Mutating a minibinder against SsrA-binding protein

The target is bacterial SsrA-binding protein: MSTLNRQARFDYTILETLEAGLVLTGAEVKSIRAGQVSLQDAFVKVRDGEAWLMNCHIAPYSQAADQTYEPTRARKLLLSKKEITSLGHKLATEGLALVPLKIYFTRNRAKVELGLGRGKKKYDKRESIKKRETERETRRKIGKKI

The starting binder is: SVMEKYRELLEQAKKEGDKELVKIAEKYIAAGESEEARMDALAIFLDYREKHKMSKELRKALDAAKEELEEAFLQ

The two are predicted to dock like this:
Amino acid sequence: MSTLNRQARFDYTILETLEAGLVLTGAEVKSIRAGQVSLQDAFVKVRDGEAWLMNCHIAPYSQAADQTYEPTRARKLLLSKKEITSLGHKLATEGLALVPLKIYFTRNRAKVELGLGRGKKKYDKRESIKKRETERETRRKIGKKI
Amino acid sequence: SVMEKYRELLEQAKKEGDKELVKIAEKYIAAGESEEARMDALAIFLDYREKHKMSKELRKALDAAKEELEEAFLQ
Repeated sequence: MSTLNRQARFDYTILETLEAGLVLTGAEVKSIRAGQVSLQDAFVKVRDGEAWLMNCHIAPYSQAADQTYEPTRARKLLLSKKEITSLGHKLATEGLALVPLKIYFTRNRAKVELGLGRGKKKYDKRESIKKRETERETRRKIGKKI
Repeated sequence: SVMEKYRELLEQAKKEGDKELVKIAEKYIAAGESEEARMDALAIFLDYREKHKMSKELRKALDAAKEELEEAFLQ
């Protein structure tokens, strides 16, 4: 079972991907397996030599869960020091973002596929839709094939 | 070892009167060495560090336990 961040590929041009481990409590693992997770607004922050998954929503698993549980708490990503250093540099100097593309399990360990990408401005997405509509109308009016 | 780091953390938490962290450390000492218990411990230690102010000594002990756990889980 995997959970996809469908919005990320709409918002970003993904240049590179890499896999990271994700540090979760046992309750959080259960919530993700039950599909109670959202990646839509999530992103990765590198600070103090550590990579953190921010704004990932994991619902509490049980009604008796700790009342202080925060569904969007920051969660540590497991990456080598070399990987964290390289990503930190790219994020700081190349104007890129690092976002989760999907969460999945391999041999009962939680993994996240991360996408290093360049943001698409809102007008860029609208221009792509507008261009497709304009091309369709032009084809119809002129009768040309593309 | 991971158990050695837990005991060092427990000792420092007792010294500073951090009753909540004492309970956490005792829980994971008692839980044993399963991968599941160790991942749970790592998650809880990281969350505690984010939410609480700590002395330099306590943070050092917590980070030592964290690093030992992370080393075990890196692929």

Every structure and binding outcome here comes from prediction rather than measurement.

How does the binder mutation A43G affect recognition of the target?

Prediction: Recognition suffers greatly. A43, in the binder's third helix, rests against target L24 and T25, and with glycine there the model finds no reliable placement for the binder. Glycine removes the methyl group and tends to loosen helices, and either effect could be responsible.

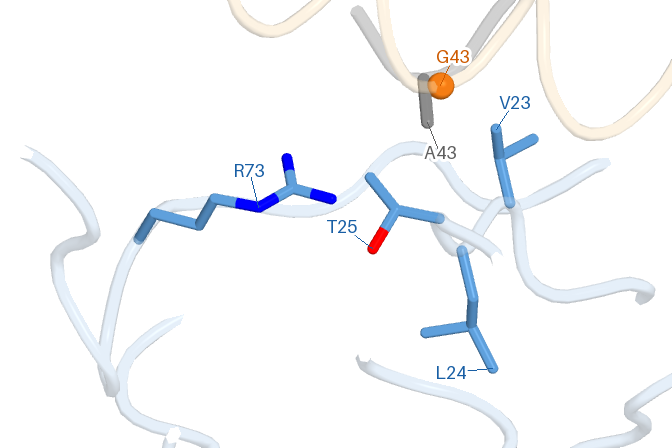
A43G near target V23, L24, T25 and R73, with the old side chain gray, the new one orange and target residues blue. Only one of the repeated predictions is pictured each time, with dashes for its possible hydrogen bonds; the discussion ignores those that don't recur across predictions.

Does F73W damage the interface between binder and target?

Prediction: No, binding likely holds at about the same level. Binder F73, in the fourth helix, makes a backbone hydrogen bond to target R109. Tryptophan keeps it and lays its larger ring against target G21, L78, R109 and K111. Binder E35 also settles against R109, but binder M39 leaves target V23 and binder E50 loses its salt bridge to target R47. Gains and losses may cancel, and the starting design remains the running best.

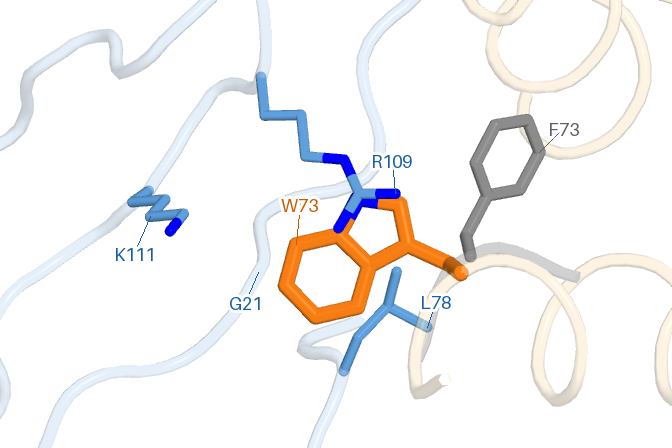
F73W with target G21, L78, R109 and K111.

How does the A43M mutant bind compared with the running best?

Prediction: It binds far more weakly. Methionine replaces the methyl group lying against target L24 and T25 with a long side chain, and no dependable complex emerges. Taken with glycine, this suggests a space that fits alanine closely.

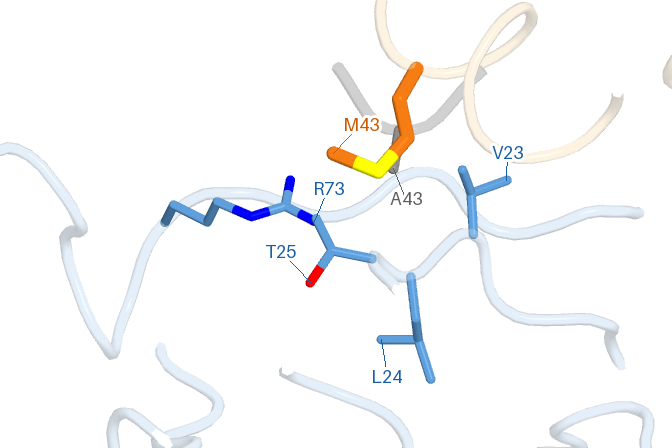
A43M with target V23, L24, T25 and R73.

Is complex formation favoured or disfavoured by I24F?

Prediction: Favoured, and this mutant becomes the running best. Binder position 24 lies in the second helix and has no consistent contact with the target as either isoleucine or phenylalanine. Elsewhere, binder K51 comes to rest against target E70. The aromatic ring might adjust the binder's own packing, but that is only an inference.

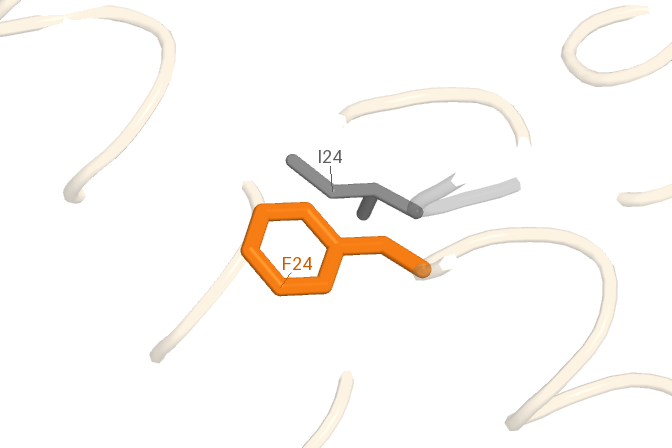
I24F, with no target residue near enough to draw.

With I24F carried forward, what does I44T do to recognition?

Prediction: Recognition suffers. Binder I44, in the third helix, leans on target T25, whereas the smaller, more polar threonine makes no lasting contact. Binder L46 and E50 also part from target W52, and binder K51 from target E70. Isoleucine's hydrophobic bulk may help seat the whole helix.

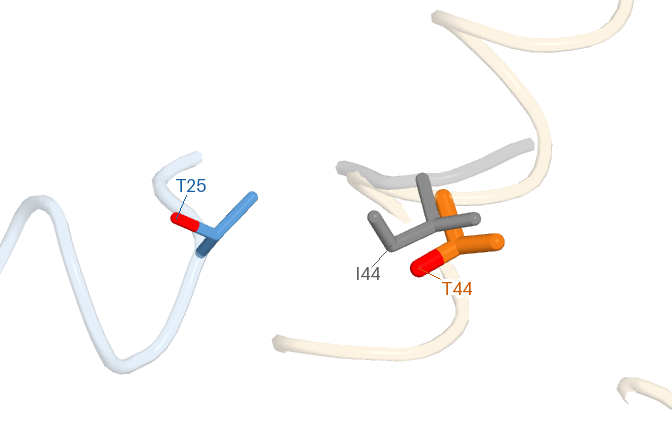
I44T beside target T25.

Does K51E harm the interface?

Prediction: Yes, binding likely suffers badly. Binder K51, late in the third helix, lies against E70 in a target loop, and the mutant cannot be placed on the target with confidence. Reversing the charge would bring two acidic side chains together, which plausibly repel.

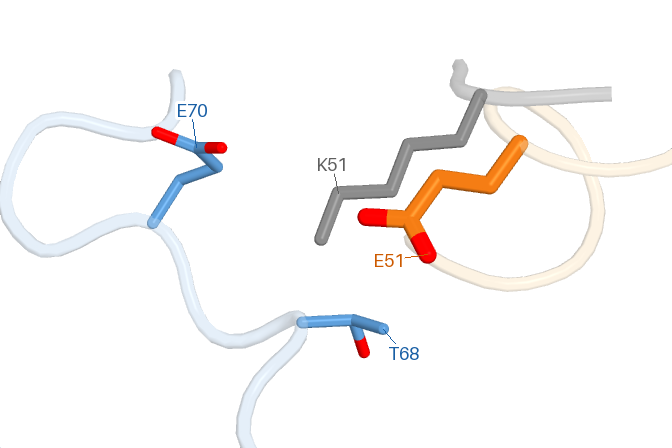
K51E with target T68 and E70.

Describe how the R49N mutant binds relative to the running best.

Prediction: It binds much more weakly. Binder R49, in the third helix, forms a salt bridge with target E50, and with asparagine no convincing bound arrangement appears. Asparagine is short, neutral and less suited to helices, so the cause could be lost reach, lost charge or a less stable helix.

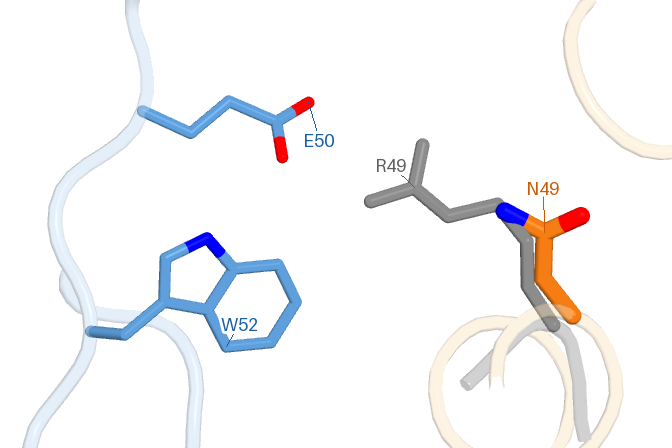
R49N with target E50 and W52.

Does D47E favour or disfavour formation of the complex?

Prediction: It is strongly disfavoured. Binder D47, in the third helix, sits against R73 in a target loop and forms a salt bridge with it. Glutamate has the same charge but only grazes that arginine, while binder E50 loses target W52 and binder K51 loses target E70. One extra methylene seems enough to misplace the carboxylate.

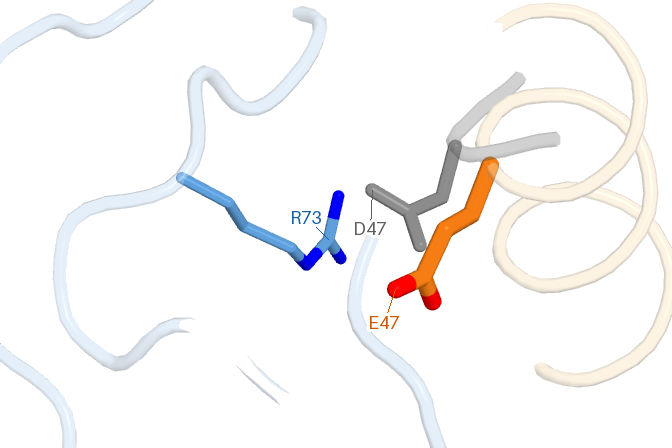
D47E beside target R73.

What is the effect of D47W on recognition of the target?

Prediction: Recognition suffers severely. Tryptophan gives up the salt bridge to target R73 and merely brushes target T68. Binder E70 gains packing against target K76, but binder L46 and E50 leave target W52, and the bridge from binder E50 to target R47 breaks. Both substitutions suggest that position 47 needs a short acid.

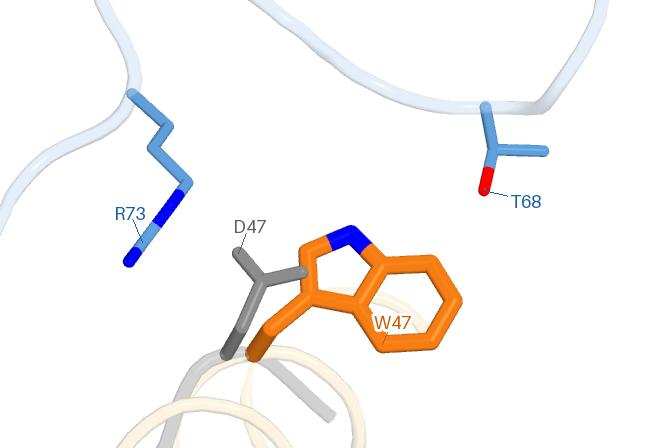
D47W with target T68 and R73.

Is the interface damaged by A43Q?

Prediction: Yes, binding likely suffers greatly. In the running best, binder A43 nestles against target V23, L24 and T25. Glutamine trades all three for a hydrogen bond to target R73. Binder D40 loses its hydrogen bond to the backbone of target G26, binder I44 leaves target T25, and binder E50 leaves target W52. As may happen with methionine, the longer side chain probably holds the helix away from the target loop.

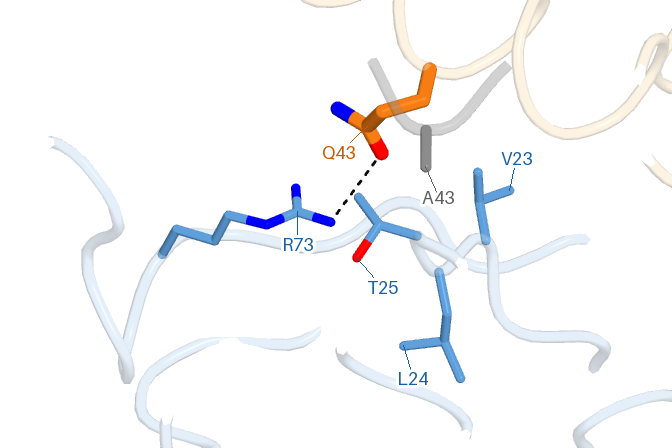
A43Q with target V23, L24, T25 and R73.

How does the L46I mutant compare with the running best in binding?

Prediction: It binds more weakly. Binder L46, in the third helix, meets W52 and K76 on the target's strands. Isoleucine keeps both and adds target V23, yet binder I44 loses target T25, binder R49 loses its bridge to target E50, and binder E50 loses target W52. Branching next to the backbone may shift the helix at its neighbours' expense.

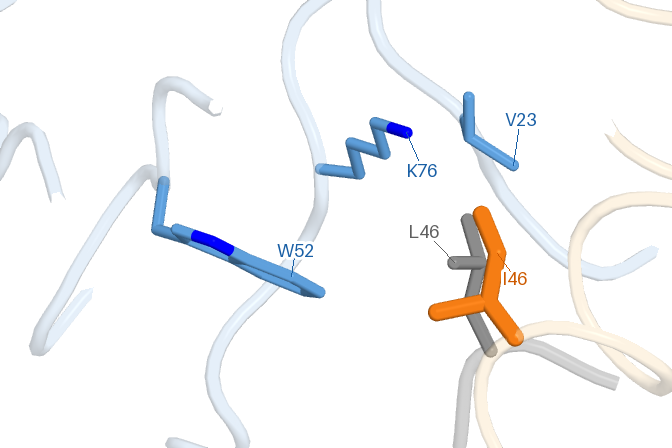
L46I with target V23, W52 and K76.

Is complex formation helped or hindered by K51Q?

Prediction: Greatly hindered. Binder K51 reaches target E70, but glutamine holds no regular contact with the target. Since glutamine is neutral, this suggests that the lysine contributes something itself, and that repulsion is only part of the story for K51E.

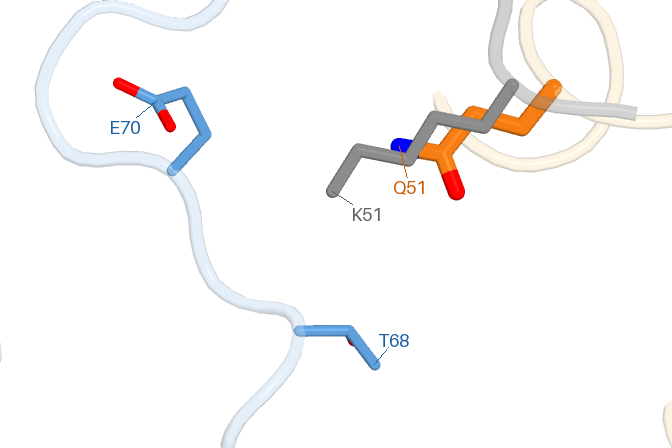
K51Q with target T68 and E70.

How does the binder mutation E70D change recognition?

Prediction: Recognition suffers heavily. Binder E70, in the fourth helix, forms a salt bridge with target K76, and the aspartate mutant yields no trustworthy complex. The charge is unchanged, so shorter reach or aspartate's weaker helix preference is the likelier cause.

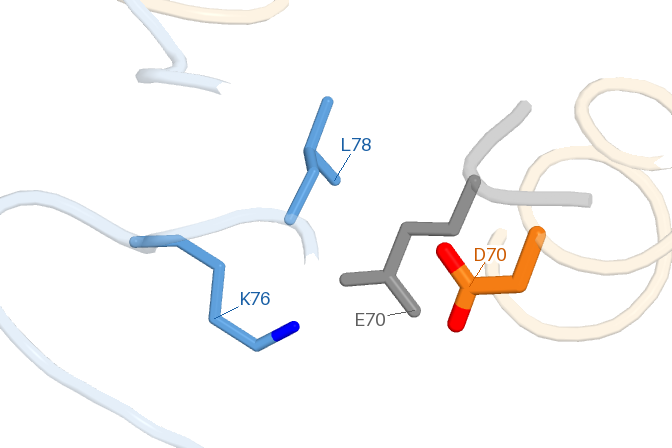
E70D, laid onto the earlier design's pose, with target K76 and L78.

Does K51N damage the interface?

Prediction: Yes, binding likely suffers, though less than with glutamate or glutamine. Asparagine drops the lysine's contact with target E70 and finds no stable replacement. All three mutants lack a long, positive side chain here, but the contacts do not explain why asparagine costs least.

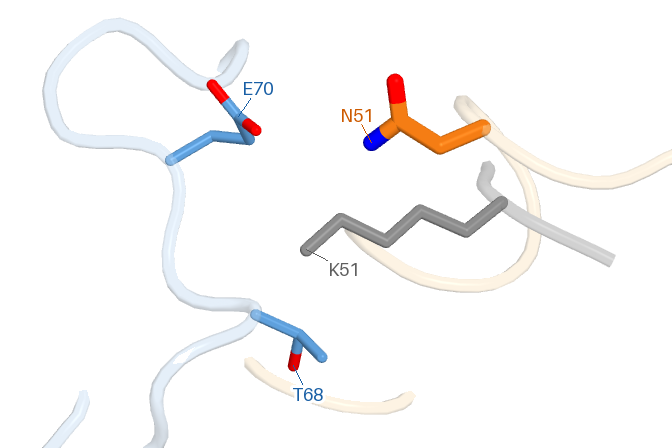
K51N with target T68 and E70.

Describe the binding of the E50D mutant against that of the running best.

Prediction: It binds far more weakly. Binder E50, in the third helix, lies along target W52 and forms a salt bridge with target R47. Aspartate loses the bridge and hardly meets the tryptophan, while binder L46 also leaves W52 and binder K51 leaves target E70. Glutamate's length apparently lets it cover the ring and reach the arginine at once.

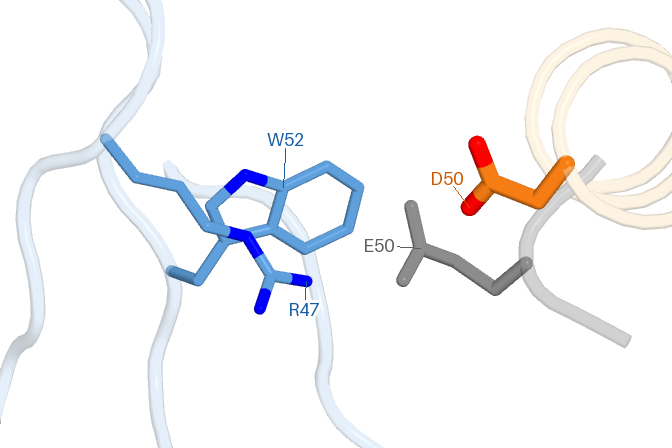
E50D with target R47 and W52.

Is complex formation favoured or disfavoured by L46A?

Prediction: Favoured, and this mutant becomes the running best. Despite its size, alanine keeps the leucine's contacts with target W52 and K76, and binder E70 gains packing against K76. Binder R49 loses its bridge to target E50 and binder K51 its packing against target E70, so neither contact seems indispensable in itself. A small, helix-friendly residue may allow the close approach that branched isoleucine hinders.

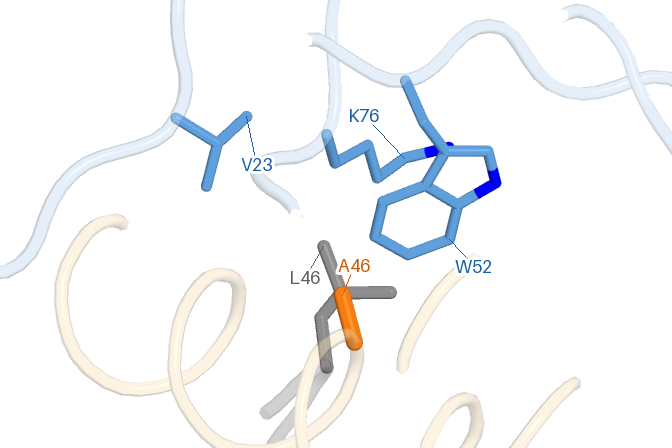
L46A with target V23, W52 and K76.

With I24F and L46A carried forward, how does L69I affect recognition?

Prediction: Recognition improves, and this mutant becomes the running best. Binder position 69, in the fourth helix, has no persistent target contact as leucine or isoleucine. The contacts do not explain the gain, although a change in the binder's internal packing is possible.

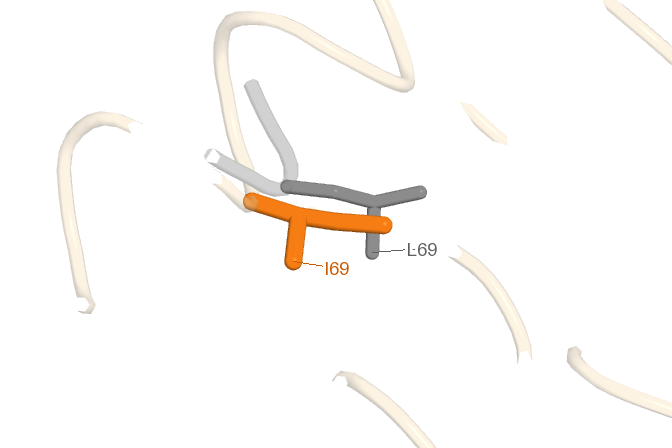
L69I, with no target residue close enough to show.

The best design overall combines I24F, L46A and L69I. It has a confidently modelled interface and is predicted to bind far better than the starting design.

Its sequence is: SVMEKYRELLEQAKKEGDKELVKFAEKYIAAGESEEARMDALAIFADYREKHKMSKELRKALDAAKEEIEEAFLQ

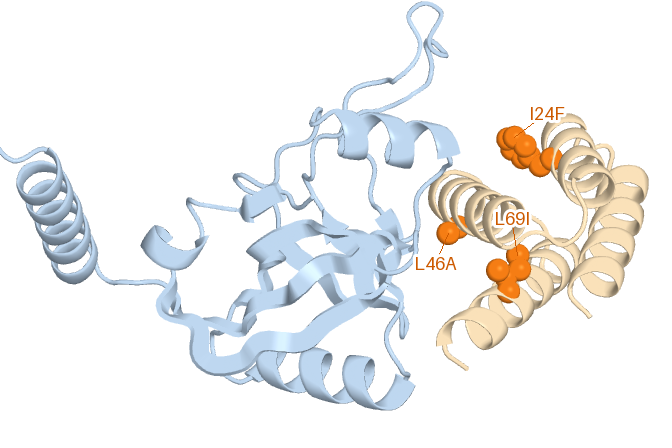
The final complex, with the target pale blue, the binder pale orange and the side chains that differ from the start as orange spheres.

The predictions favour a binder whose third helix lies close against the target loop from V23 to G26 and against target W52 and K76. That means alanine at binder positions 43 and 46, with hydrophobic I44 on target T25. Binder M39 and L42 cover target V23, and binder D40 hydrogen bonds to the backbone of target G26. From the fourth helix, binder F73 meets target R109 and binder L74 meets target L78 and L79. Away from the interface, phenylalanine at 24 and isoleucine at 69 are preferred.

Around this core, the predictions favour complementary charges of a particular length: binder D47 for target R73, binder E50 for target R47, binder K51 for target E70 and binder E70 for target K76. Binder E35 and K66, left unmutated, pair with target R109 and E50 respectively. Arginine at binder position 49 fares far better than asparagine, although its salt bridge is absent from the final complex. The changes to avoid are glycine or long side chains at 43, threonine at 44, isoleucine at 46, tryptophan at 47, loss of the positive charge at 51, and swaps between aspartate and glutamate at 47, 50 or 70.